User: The target is a cyclic nucleotide-binding domain-containing protein from the FCB group.

Target sequence: MTLQDPEWGNMTLRDNKQENLQDILARLALFDTLTRQELHTIERIVHRRRFVPGEMIPTPRSGLFVVVSGTVHVVQRLSDGEQIILDTLKEGELVGEIVPLDDTQPATSILSAEQSVLVGFFRTDLVDLINTHPRMGFKILYRLAQIMSHRMQHAMTDLRKIRTTLMKMENTSQPPTPEEEVGI

Starting minibinder: MKEVLEKFLERAKEKGHKELIAIAEGLLILPDWLPDSVIKTFLRYSKEWQEENSDDEDAKEILRDAVKEID

Here is the predicted structure of the unmutated complex.
Amino acid sequence: MTLQDPEWGNMTLRDNKQENLQDILARLALFDTLTRQELHTIERIVHRRRFVPGEMIPTPRSGLFVVVSGTVHVVQRLSDGEQIILDTLKEGELVGEIVPLDDTQPATSILSAEQSVLVGFFRTDLVDLINTHPRMGFKILYRLAQIMSHRMQHAMTDLRKIRTTLMKMENTSQPPTPEEEVGI
Amino acid sequence: MKEVLEKFLERAKEKGHKELIAIAEGLLILPDWLPDSVIKTFLRYSKEWQEENSDDEDAKEILRDAVKEID
């Protein structure tokens, strides 16, 4: 009967890291305008789950998830069976139907790249929240809309950069026509 | 509901209201997540909040027009 087992003591000390969910939620952009009382309410609503490396995270058809810890990949299976990584999401980042906006791409999957913890918010939870706590639901939906608008603007910027790069490659590939600049 | 949100976005753009532009754009991206009843409640609450707590007259006008469209 030895109480000096280091592995036994380490197991006990690790029980505390799940008790800080409110602090983690407070740092997420989606919840960063909530009071501590509102975070307490959200903590009771969210669905927390742990994923192991390589585990497929169920695609949330009627909800959204936020990465609390770890890393996930958004992957798409191409028609030839090859998978490509569309996005890599880390702590604080949003995962869900928002990422796969294209219904013509049925093979979009979310894979846990390492041990990860996600919290989930179903559509029915949002409906109930708006109806029962309209101030808190308003805050959450407001931030969600801002996050989505920012993601759309970032994607548009990337497309413009790709167009510019392609136009530069086209110009450097064509032999010089010195008079191309004169007519302006 | 999509038509309501498109008009909401248009009015926000006409006034150059960057915050409400972002909100309208975000709501248009999320149609499958937000049933019409939720969007209507959000717009009504947003209007009432702005009228009681804000000096932003452009936001008040934009939101009044949006709520009028859902009634």

Expert: All structures and changes in binding described here are computed predictions, with no measurement to confirm them.

User: What does L27W+L34V+S46V do to the binder?

Expert: It ranks far worse, so the starting design remains the incumbent. There, binder Leu27 in helix 2 rests against target Leu141, while loop residue Leu34 and helix 3 residue Ser46 graze target Leu141 and Phe138, respectively. The variant cannot be placed reliably on the target. Tryptophan may be too bulky, but any of the edits could be responsible.

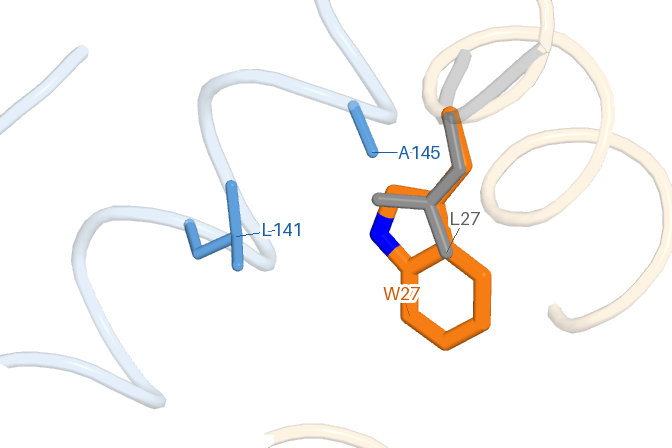
L27W near target Leu141 and Ala145, with the variant overlaid on the earlier pose, the old side chain gray, the new one orange and target residues blue. Each close-up shows one of several predicted models, with close polar atoms joined by dashes; only those that persist from model to model count as bonds in the text.

User: What about E25Q+V38A+S46A?

Expert: Predicted affinity increases, making this the incumbent. In helix 2, binder Gln25 keeps glutamate's hydrogen bonds to target Ser149 and Gln153 and adds contact with Met152. In helix 3, Ala38 still meets target Ile130, Ala46 settles against target Phe138, and Tyr45 gains a hydrogen bond to target Arg135. Alanine plausibly suits an aromatic neighbor better than polar serine, though its contribution is not isolated.

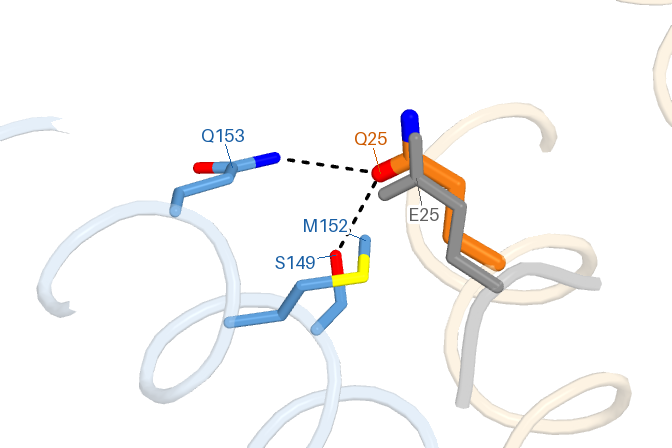
E25Q with target Ser149, Met152 and Gln153.

User: How does L27W+F42Y fare?

Expert: The modelled interface deteriorates sharply, and neither edit is kept. The incumbent's Leu27 touches target Ala145, and its Phe42, in helix 3, lies against target Phe138, Leu141 and Tyr142. No dependable pose emerges for the variant. Tryptophan is again a suspect, but burying tyrosine's hydroxyl in this hydrophobic patch could also be costly.

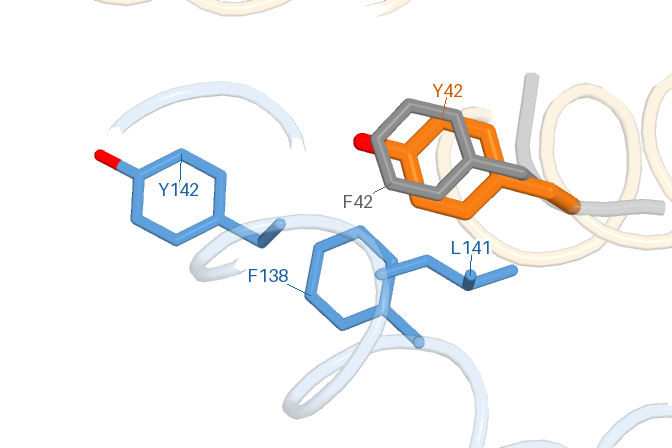
F42Y with target Phe138, Leu141 and Tyr142.

User: And A22K+I23M, both in helix 2?

Expert: This ranks far below the incumbent and is dropped. Binder Lys22, like alanine, only brushes the target. Binder Met23 keeps isoleucine's contact with target Tyr142 but loses Gln146, and binder Glu19 stops packing against that tyrosine. Branched isoleucine may fit here better than flexible methionine, although the lysine could share the blame.

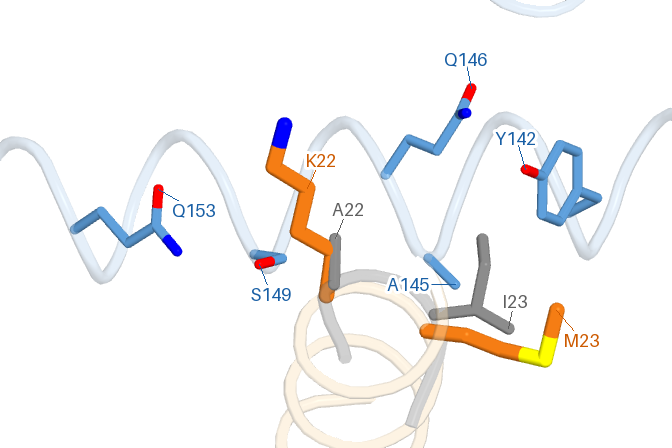
I23M and A22K with target Tyr142, Ala145, Gln146, Ser149 and Gln153.

User: What happens with E19R+G26A+Y45H?

Expert: Predicted affinity decreases greatly, so the incumbent stays. Its Glu19 hydrogen-bonds to target Tyr142, its Gly26 in helix 2 skims target Ala145, Met148 and Ser149, and its Tyr45 covers target Pro134, Arg135 and Phe138. The edits reverse a charge, add a methyl where room may be scarce, and shrink an aromatic side chain. With no trustworthy pose for the variant, the cause remains open.

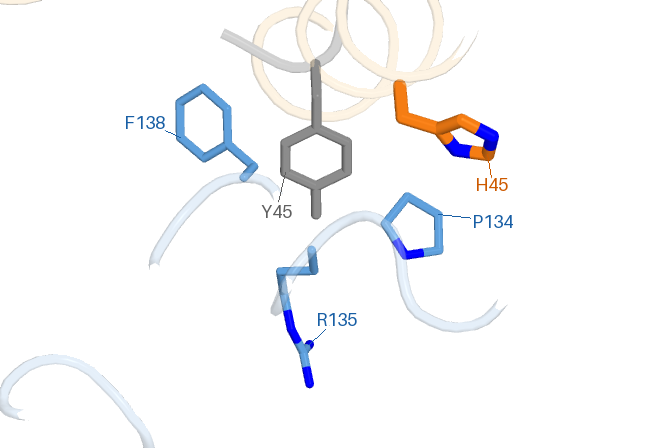
Y45H with target Pro134, Arg135 and Phe138.

User: What does L27A+L30A do?

Expert: It ranks much worse and is discarded. The incumbent's Leu27 and loop residue Leu30 lean on target Ala145 and Leu144, respectively, whereas the variant has no convincing placement. Shortening both leucines probably removes needed hydrophobic surface, and may also loosen the binder's own fold.

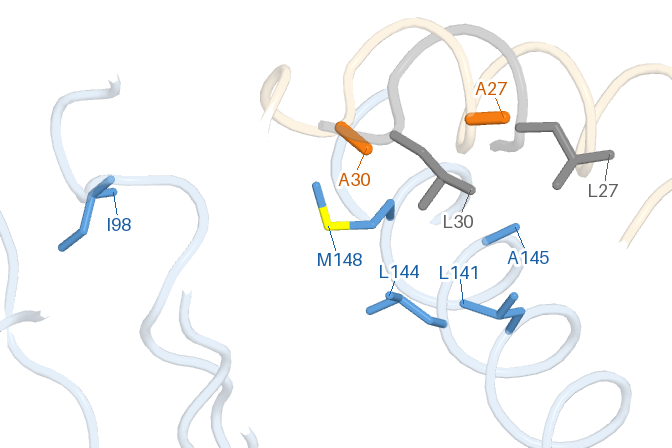
L30A and L27A with target Ile98, Leu141, Leu144, Ala145 and Met148.

User: How about A22P+Q25E?

Expert: The modelled interface improves, and both edits carry forward. Binder Pro22 grazes target Ala145 and Ser149 as alanine does. The restored Glu25 keeps the hydrogen bond to target Ser149 and contact with Met152, but not the bond to Gln153. Binder Tyr45 also loses its bond to target Arg135. These contacts do not explain the gain; proline might help by restricting the local backbone.

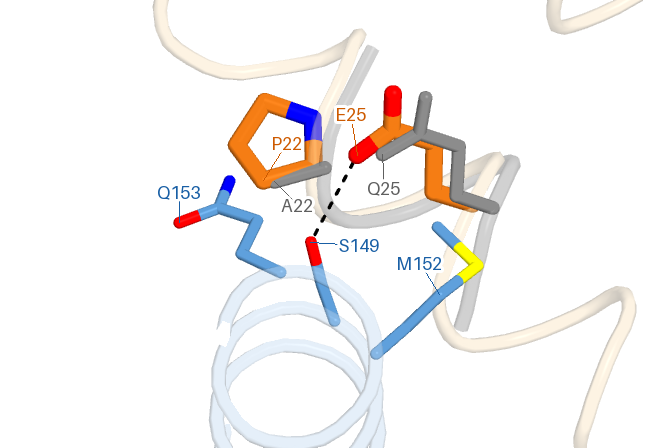
Q25E and A22P with target Ser149, Met152 and Gln153.

User: What comes of P22S+D32N?

Expert: Predicted affinity decreases, leaving the incumbent in place. Binder Ser22 makes the same faint contacts as proline. In the loop, Asn32 just reaches target Leu101, where aspartate has no lasting contact, and binder Leu27 gains packing with target Leu141. Nothing there accounts for the decline, though losing proline's rigidity is a possible cause.

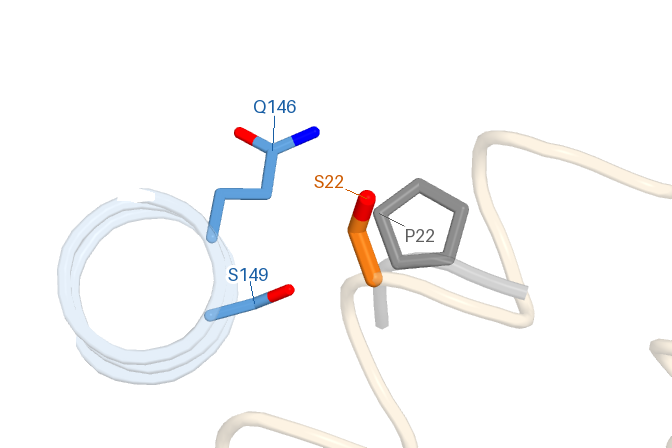
P22S with target Gln146 and Ser149.

User: And E19A+L30I+W33R?

Expert: The variant ranks worse and is set aside. Binder Ala19 loses the hydrogen bond and most contact with target Tyr142. Binder Ile30 meets target Val99 and Met148 in place of Leu141 and Leu144. The incumbent's loop residue Trp33 spreads across target Ser62, Gly63, Ile98, Arg123 and Leu126; Arg33 lies along target Val99 and Arg123, keeps a backbone hydrogen bond to the latter, and forms a salt bridge with target Asp103. That charge pair apparently cannot offset the combined losses.

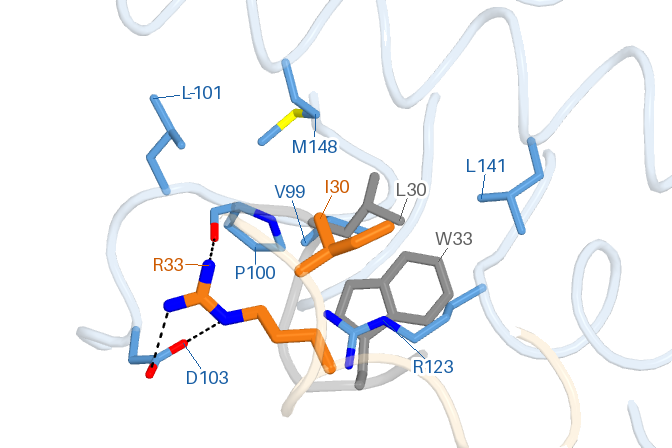
W33R and L30I with target Val99, Pro100, Leu101, Asp103, Arg123, Leu141 and Met148.

User: What is the outcome of G26I+L30F+F42Y?

Expert: The modelled interface deteriorates severely, and the incumbent stands. All three edits enlarge binder residues facing the target helix that runs through Phe138, Leu144 and Met148. Crowding is a reasonable inference, especially where glycine lets the helices approach closely, but the variant's pose is too uncertain to show it.

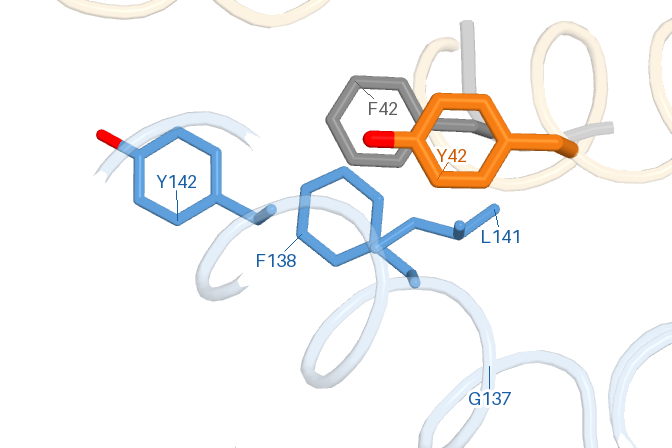
F42Y with target Gly137, Phe138, Leu141 and Tyr142.

User: How does L34I+A38V+A66T compare?

Expert: It ranks better and becomes the incumbent. Binder Ile34 meets target Leu126 in place of Leu141, and Val38 reaches target Leu126 and Val127 as well as Ile130. Binder Thr66, in helix 4, has no persistent target contact, just like alanine. The branched side chains at 34 and 38 may together cover this hydrophobic patch better, even though binder Trp33 lets go of target Leu126, and binder Glu25 of target Met152.

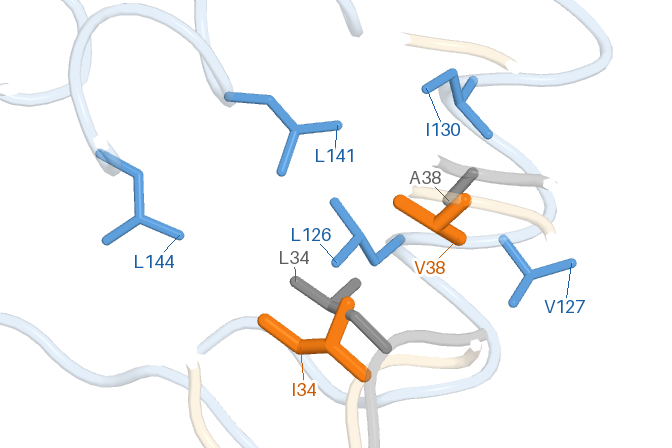
A38V and L34I with target Leu126, Val127, Ile130, Leu141 and Leu144.

User: What about I23R+Y45F?

Expert: Predicted affinity decreases steeply, so neither edit stays. Binder Arg23 hydrogen-bonds to target Tyr142 but gives up Ala145, while binder Glu19 loses both its bond and its packing with that tyrosine. Binder Phe45 retains target Phe138 but loses Pro134 and Arg135. Arginine may be displacing a useful partner, and the missing hydroxyl may matter too; this trial cannot separate them.

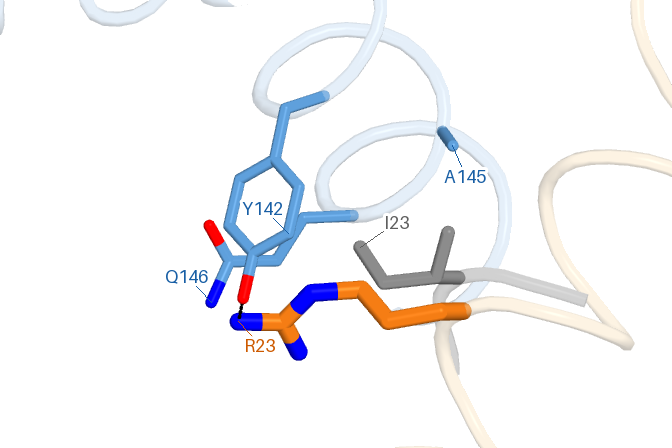
I23R with target Tyr142, Ala145 and Gln146.

User: What does L27R+F42Q+Y45F give?

Expert: It ranks far worse, and the incumbent is retained. Binder Arg27 leaves target Ala145 and only skims Phe138, Leu141 and Tyr142. Binder Gln42 hydrogen-bonds to the backbone of target Pro134 and Phe138 but loses Tyr142, and Phe45 slips off target Phe138. The whole binder shifts, separating its Glu19 from target Tyr142. Polar side chains seem poorly suited to this hydrophobic center, even when they find hydrogen bonds.

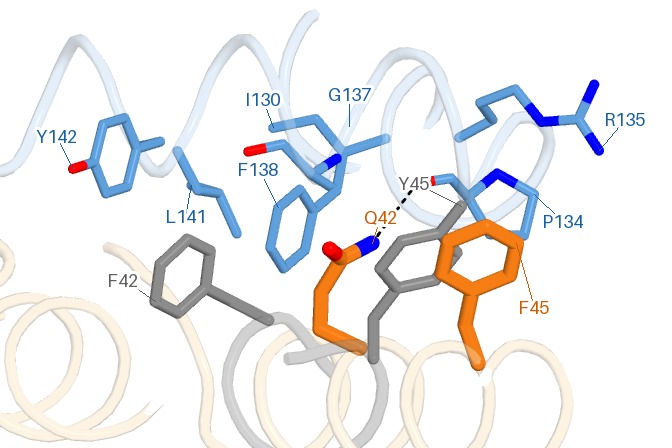
F42Q and Y45F with target Ile130, Pro134, Arg135, Gly137, Phe138, Leu141 and Tyr142.

User: And L30I+W33R, with binder Glu19 left in place?

Expert: The modelled interface deteriorates greatly, and the pair is rejected. Binder Ile30 trades target Leu144 for Val99. Binder Arg33 again pairs with target Asp103, but gives up tryptophan's contacts with target Ser62, Gly63 and Leu64 and sits near the positive charge of target Arg123. Binder Ile34 and Val38 both lose target Leu126. Lost packing and repulsion plausibly outweigh the salt bridge, and on this incumbent the pair is unfavorable even without E19A.

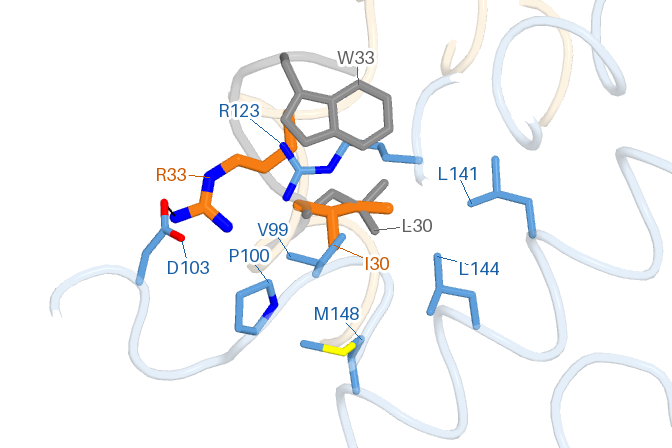
W33R and L30I, with the old binder overlaid on the new pose, beside target Val99, Pro100, Asp103, Arg123, Leu141, Leu144 and Met148.

User: How does E19F+E25R fare?

Expert: Predicted affinity decreases, and the incumbent holds. Binder Phe19 makes no stable contact, forfeiting glutamate's hold on target Tyr142. Binder Arg25 loses the hydrogen bond to target Ser149 and merely brushes it and Gln153, although the backbone of binder Pro22 picks up a bond to that serine. Both target hydroxyls appear to prefer side chains that accept hydrogen bonds.

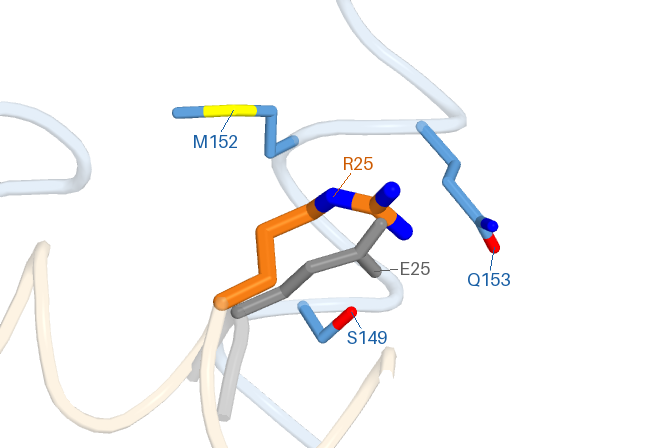
E25R with target Ser149, Met152 and Gln153.

User: Which design is best overall?

Expert: The incumbent from L34I+A38V+A66T, which ranks far better than the start and has a confidently predicted interface. Its net edits are A22P+L34I+S46A+A66T, since positions 25 and 38 return to their starting residues.

Final sequence: MKEVLEKFLERAKEKGHKELIPIAEGLLILPDWIPDSVIKTFLRYAKEWQEENSDDEDAKEILRDTVKEID

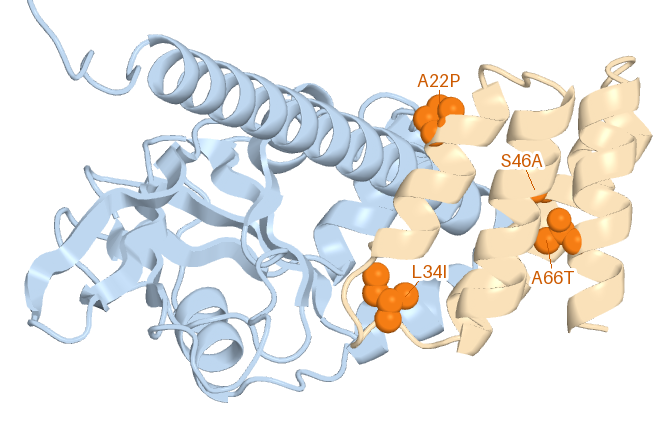
The whole final complex, with the target pale blue, the binder pale orange and side chains that differ from the start as orange spheres.

User: What does this target want from a binder?

Expert: The predictions favor a hydrophobic face with hydrogen-bond acceptors at its edge, though every trial combines edits, so individual preferences are inferred.

At the center, binder Ile23, Leu27, Ile29 and Leu30 supply aliphatic packing along the target helix from Tyr142 to Met152, while aromatic Phe42 and Tyr45 and small Ala46 gather around target Phe138. Binder Ile34, Pro35, Val38 and Thr41 cover the patch around target Leu126, Val127 and Ile130, with alanine also tolerated at 38. Binder Trp33 lays a broad ring against target Ser62, Gly63, Leu64 and Arg123. At the edge, the favored binder residues are Glu19 for target Tyr142, glutamate or glutamine at 25 for target Ser149, and proline at 22.

The predictions disfavor extra bulk at binder positions 26, 27 and 42, trimming both Leu27 and Leu30, and arginine at 19, 23, 25, 27 or 33. Above all, they favor keeping the nonpolar packing intact over trading it for a new hydrogen bond or salt bridge.